# An antibody interface with a phage tail assembly protein

The surface this antibody covers on a Nitrosomonadales phage tail assembly protein spans helices, strands and loops, mixing charged side chains with aromatic and small polar ones. The binder is an Fv with heavy (HC) and light (LC) variable domains.

Target sequence: MAFKLAVSETYPHAVIVQLPGEKTPRKLELDFYRLSQAQLTDLSARSRAGEIDDKQFGREVVAGWSGKAVTDEAGDAIEFSASALEQLLEVYPVPASIVTAFYESIGGAKQKN

Starting binder: VH: EVQLVESGGGLVQPGGSLRLSCAASGLTLSKNAMRWVRQAPGKGLEWVSLISKDGNTSYADSVKGRFIISRHNSKNILYLQMNSLRAEDTAVYFCARDTIRPFRNVWGQGTAVTVSA VL: DIQLTQSPSFLSASVGDRVTITCRASQGILDYLAWYQQKPGRAPKLLIYAADRLQSGVPSRFSGSGSGTVFTLTISSLQPEDFATYYCQQDFDNPLTFGQGTKLEIK

The two are predicted to dock like this:
């Protein structure tokens, strides 16, 4: 019954995205980095101070995605890359949705300034 | 702590085959994009092959059709099967975990392959 | 594939010199550019990531700048341990490619 100190570097989490003009939220399955206490404190402080925006927050916490989590217009899977992530982060309101989902994944709410 | 250790390098004749291994500890290969990078004596770094988290593979034109990247998920070992070897394949081969955040990347120490008659 | 071209390919300098190495990308890569140092017989060591961010444990004499297609690595006061080969690498799109390298030698 011992707690194993070794934990995964990343974990999957669903991001719920409500696109303008759509009635049903979309589900975006992402992998997040498992941040240490120190890393989480630093990220939250920079976000509260306005030093990073939601797009930069997303760049720092998203580790990847798998399968057809993100597809093109034809429904074909888009492989994770920085260029693909940048395209995803340009879709309003994906960056804010990622911030909300990240804080939900660690048991907290998004910090507001 | 994440470590990558390459093995299986050696001397081989042109036209021969060799399989390189990369044993991983502190990371799960099936959850990471992994690649092989090589460096010929006195030359620069050249990417060789990539396997994505989803198992999709890609290859440099110079090795396409001759090299096969694969992984054994339960053993946590990355492989590079090298067939129809040529003298220009002589290099030190590194395995690496690459991410879009290079500060999270890990490199092995390399394994030497010499292709000589 | 995104091609990276470094200049110069060779650089001869003395301890204490300021040196600058340039990396040019074949297309825009925002700030997804890293700089590595490699000494003979060793794996590459990360110096700079995201174009201008210093990796932990790297001396502050190393700095990076640039965005889009043109990037620079600067060593403000060259030390004996800095004689090595330097590579840029883009991490914007697959395959993640390298520059051809810049060999920095003692004058």

All structures and outcomes here are computed from models of the interface, not measured. Numbering runs sequentially along each chain, and binder residues are marked HC or LC. Each design is made from, and compared with, the reference: the best design so far.

## CDR-H3 and its neighboring loops

HC A33S/F103L/R104Y is predicted to make the antibody bind better, and this design becomes the reference. HC Tyr104 lies against target Tyr33, as the arginine did, but offers an uncharged ring that may suit this aromatic partner. HC Leu103 grazes target Gln39, and HC Ser33 makes no lasting contact. The gain comes even though HC Arg101 loses its hold on target Arg59, and no single replacement can be credited.

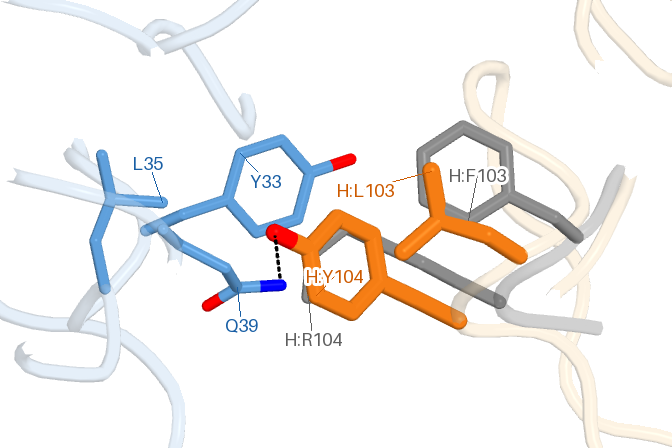
HC R104Y/F103L near target Tyr33, Leu35 and Gln39, with old side chains gray, new ones orange and target residues blue. Dashes in these pictures mark polar contacts in a single prediction; the discussion ignores those that don't recur across predictions.

HC K53E/N56K/I100M with LC F92I renders the binder far less sticky in the prediction. The complex cannot be modelled reliably, so the new contacts are unknown. In the reference, HC Lys53 forms a salt bridge with target Asp31, and a glutamate there could turn attraction into repulsion. The other replacements also alter contacts, with target Glu79 through Ser83.

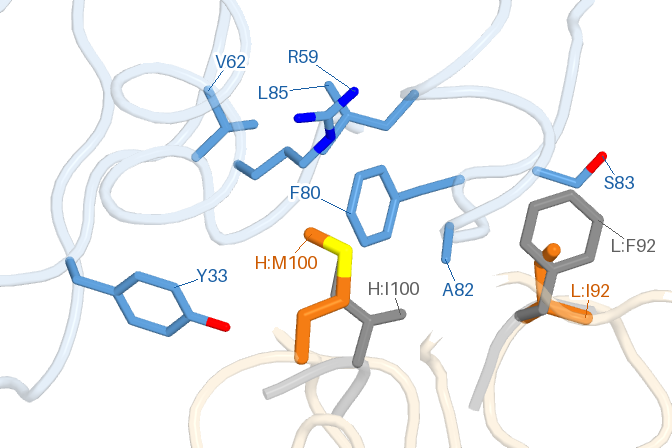
HC I100M and LC F92I near target Phe80, Ala82 and Ser83.

HC D98L/I100F/P102A with LC R53K makes for a better predicted binder, which becomes the reference. HC Phe100 covers target Phe80, Ser81 and Ala82 as isoleucine did, perhaps more fully. LC Lys53 gives up the arginine's salt bridge to target Glu60 but also escapes its closeness to the like-charged target Arg46. HC positions 98 and 102 stay off the target, and the source of the gain is unresolved.

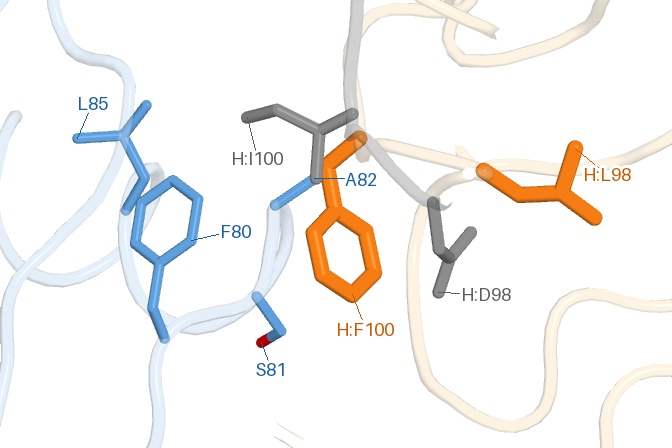
HC I100F/D98L near target Phe80, Ser81 and Ala82.

HC F100Q does not appreciably alter predicted binding, so phenylalanine stays. Glutamine still rests against target Phe80 and Ala82, trading contact with Ser81 for a hydrogen bond to the Val62 backbone. This site apparently does not require a ring.

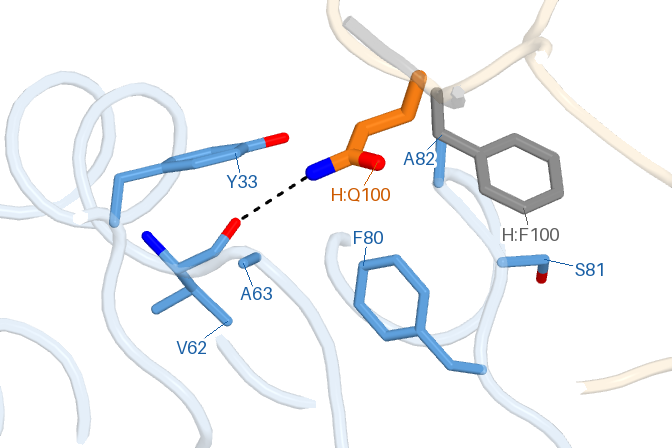
HC F100Q near target Val62, Phe80 and Ala82.

HC L27I/K53T/Y104F with LC L30G is expected to make the antibody bind far worse. HC Thr53 loses the salt bridge to target Asp31, LC Gly30 has no side chain to meet target Glu86, and HC Ile27 gives up a slight touch on target Glu9. HC Phe104 keeps contact with target Tyr33 and adds Glu9, so the shortened side chains are the likelier causes.

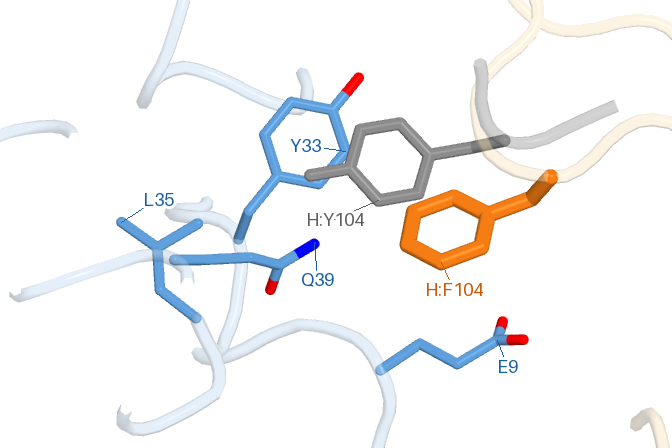
HC Y104F near target Glu9 and Tyr33.

HC D54S/T99P/R101G with LC F92Y leaves the modelled binder far less sticky. HC Ser54 hydrogen-bonds to target Glu79, abandoning the aspartate's contacts with Ser66 and the Gly67 backbone. HC Gly101 cannot reach target Glu60 as arginine did. HC Pro99 and LC Tyr92 preserve the previous contacts, which points toward the first two losses, although proline could also constrain the loop.

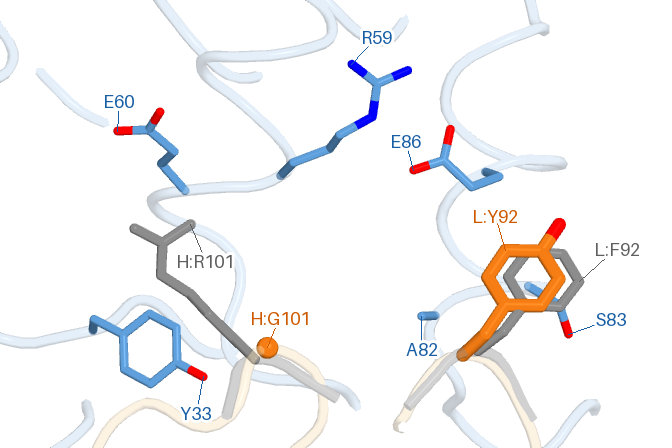
LC F92Y and HC R101G near target Glu60, Ala82 and Ser83.

## CDR-H2 and the target loop at Ser66

HC K53Y makes for a worse predicted binder. Tyrosine spreads across target Gly64, Trp65 and Ser66, hydrogen-bonding to Asp31 and the Trp65 backbone. However, it cannot form lysine's salt bridge with Asp31. Charge pairing seems to be worth more here than broader contact.

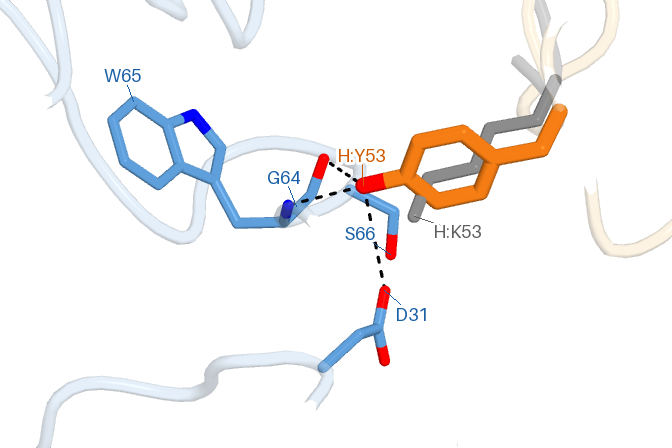
HC K53Y near target Asp31, Gly64, Trp65 and Ser66.

HC D54T reduces predicted binding. Threonine hydrogen-bonds to target Glu79 but leaves Ser66 and the Gly67 backbone, and neighboring HC Lys53 also slips off Ser66. Aspartate often accepts hydrogen bonds from backbone amides, and here it may help seat CDR-H2 against the target loop.

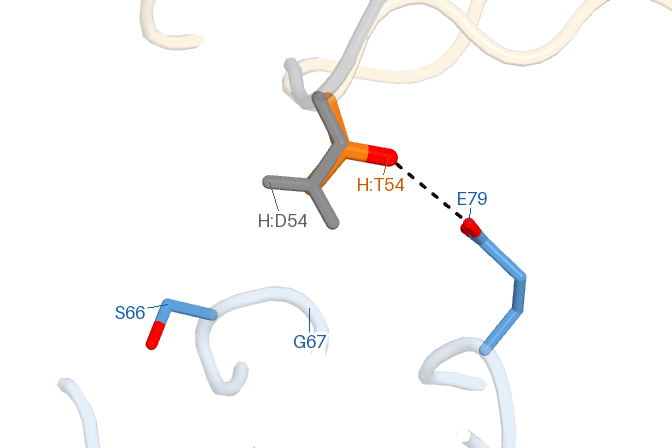
HC D54T near target Ser66, Gly67 and Glu79.

HC D54H/R97K/R101H is predicted to make the antibody bind far worse. HC His54 touches target Ser66 but lacks the bond to Gly67. HC Lys97, although still positive, loses the salt bridge to target Glu9, and HC His101 no longer meets target Glu60. Arginine's reach may matter at both acidic sites, but these losses cannot be separated.

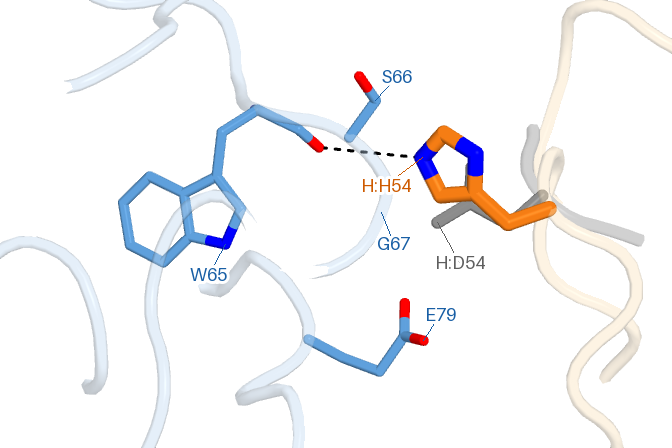
HC D54H near target Ser66, Gly67 and Glu79.

## CDR-H3 between target Tyr33 and Phe80

HC N32S/F100L/R101K/Y104W renders the binder far less sticky in the model. HC Trp104 keeps target Tyr33 and gains a hydrogen bond to Glu9, but HC Lys101 leaves target Glu60 and HC Leu100 leaves target Ser81. HC Ser32 remains out of contact. Farther away, LC Tyr32 loses its hydrogen bond and packing with target Glu86, suggesting that the fit shifts across both chains.

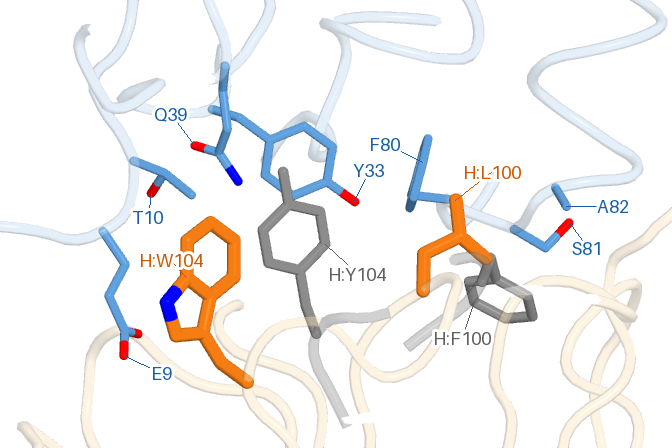
HC F100L/Y104W near target Glu9, Tyr33, Phe80 and Ala82.

HC N32Q/F100Y/Y104D makes for a far worse predicted binder. HC Asp104 gives up target Tyr33 and brings a negative charge close to Glu9, a plausible penalty. HC Tyr100 reaches target Leu85 and the Arg59 backbone, while HC Arg101 loses target Glu60. HC Gln32 contributes no contact.

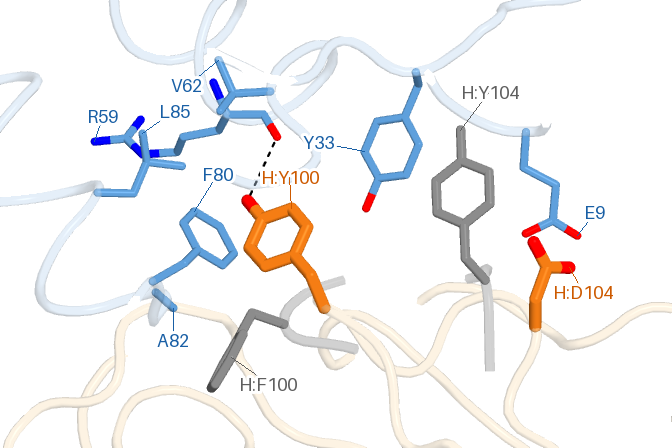
HC F100Y/Y104D near target Glu9, Tyr33, Arg59 and Phe80.

## The light chain and the flanking heavy-chain loops

LC D31K boosts predicted binding, and the design becomes the reference. Neither side chain holds a contact with the target, but HC Arg101 now forms a salt bridge with target Glu60. The effect appears indirect: reversing the charge may suit this acid-rich surface, or free the arginine from a competing aspartate.

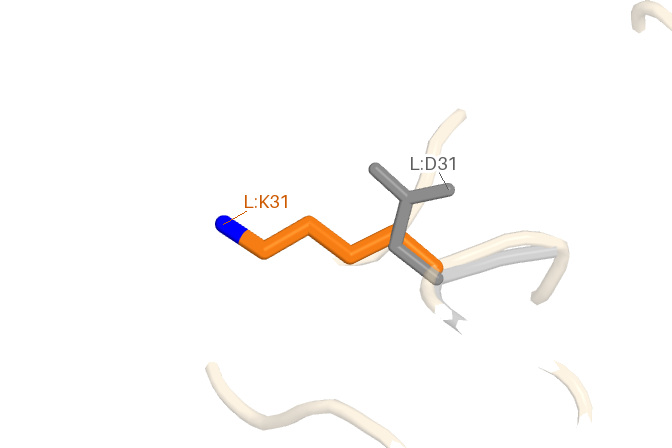
LC D31K, with no target residue close enough to be drawn.

LC F92Y is expected to make the antibody bind no differently, and phenylalanine is retained. Both rings lie against target Ala82 and Ser83, with the same backbone-to-backbone hydrogen bonds. The added hydroxyl seems to offer little at a site held by ring and main chain.

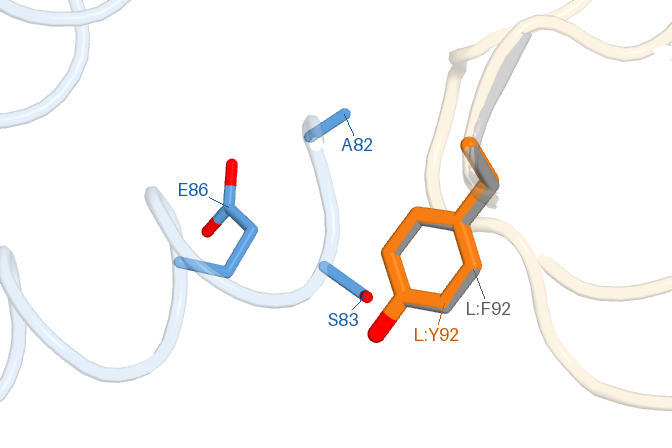
LC F92Y near target Ala82, Ser83 and Glu86.

HC L27S/F100Y/Y104K with LC D93Y renders the modelled binder far less sticky. HC Lys104 only brushes target Tyr33, and LC Tyr93 loses the aspartate's hydrogen bond to target Ser81. The salt bridge from HC Arg101 to target Glu60 disappears, as does the backbone bond from LC Phe92 to target Ala82. New hydrogen bonds, from HC Ser27 to target Glu9 and from HC Tyr100 to the target backbone, apparently fail to compensate.

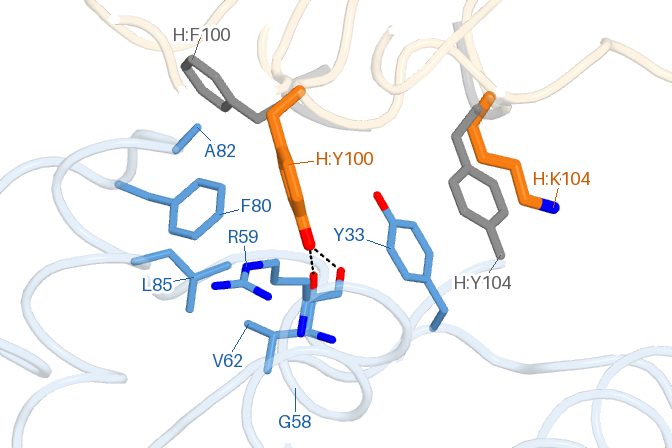
HC F100Y/Y104K near target Tyr33, Arg59, Val62 and Phe80.

HC K53R makes for an essentially unchanged binder in the prediction, so lysine stays. Arginine preserves the salt bridge to target Asp31 and hydrogen-bonds to Ser66. Together with the tyrosine result, this suggests that positive charge is what this position needs.

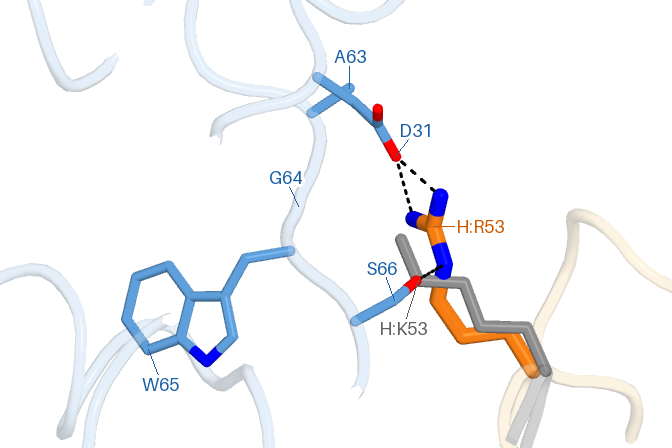
HC K53R near target Asp31 and Ser66.

LC D93S does not noticeably alter predicted binding, and aspartate is kept. Serine drops the hydrogen bond to target Ser81 and only skims Ser83, so these contacts seem to contribute little.

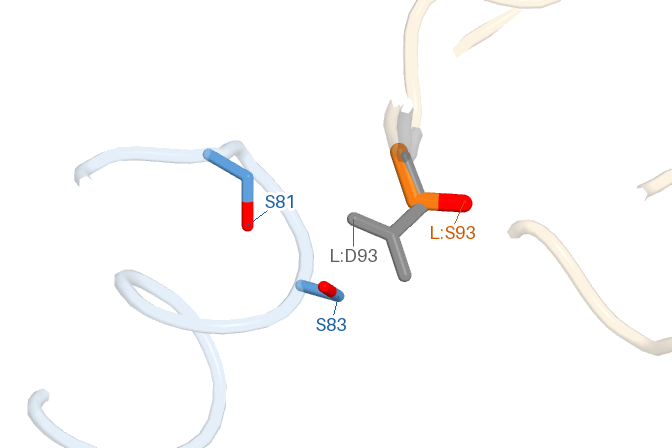
LC D93S near target Ser81 and Ser83.

HC D54N/R97N/L103Q/Y104K is predicted to make the antibody bind far worse, and the reference stands. HC Asn54 keeps the bond to target Gly67 and adds Glu79, but leaves Ser66. HC Asn97 loses the salt bridge to target Glu9, HC Lys104 leaves target Tyr33, and HC Gln103 loses a slight contact with target Gln39. HC Arg101 moves from target Glu60 toward Tyr33 and the backbone. The lost charge pairs and ring contact probably outweigh the new hydrogen bonds.

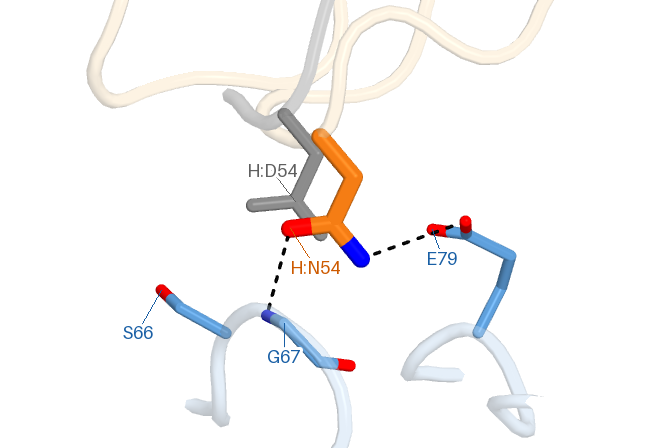
HC D54N near target Ser66, Gly67 and Glu79.

## What the target asks of a binder

The best design carries HC A33S/D98L/I100F/P102A/F103L/R104Y and LC D31K/R53K. It is predicted to bind far better than the starting antibody, with a confidently modelled interface.

Final binder: VH: EVQLVESGGGLVQPGGSLRLSCAASGLTLSKNSMRWVRQAPGKGLEWVSLISKDGNTSYADSVKGRFIISRHNSKNILYLQMNSLRAEDTAVYFCARLTFRALYNVWGQGTAVTVSA VL: DIQLTQSPSFLSASVGDRVTITCRASQGILKYLAWYQQKPGRAPKLLIYAADKLQSGVPSRFSGSGSGTVFTLTISSLQPEDFATYYCQQDFDNPLTFGQGTKLEIK

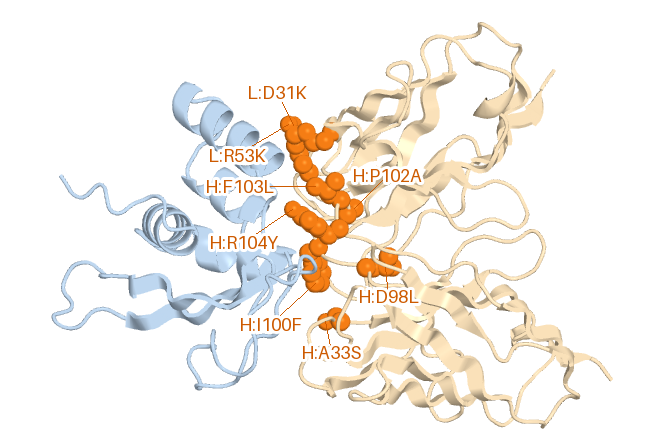
The final complex, with the target pale blue, the binder pale orange and side chains that differ from the start as orange spheres.

The predictions favor positive side chains facing the target's acids: lysine or arginine at HC 53 for Asp31, HC Arg97 for Glu9 and HC Arg101 for Glu60, apparently helped by LC Lys31. They also favor HC Asp54 against target Ser66 and Gly67, and HC Tyr104 against target Tyr33. The evidence for HC 97, 101 and 104 comes only from combined replacements.

Along target residues 79 to 86, the favored design keeps HC Ser52 bonded to Glu79, and LC Leu30 and Tyr32 against Glu86. Phenylalanine or glutamine serves at HC 100, phenylalanine or tyrosine at LC 92, and aspartate or serine at LC 93.

The predictions argue against placing acids near target Asp31 or Glu9, stripping away side chains that reach the surface, and trading a salt bridge at these sites for extra neutral contacts.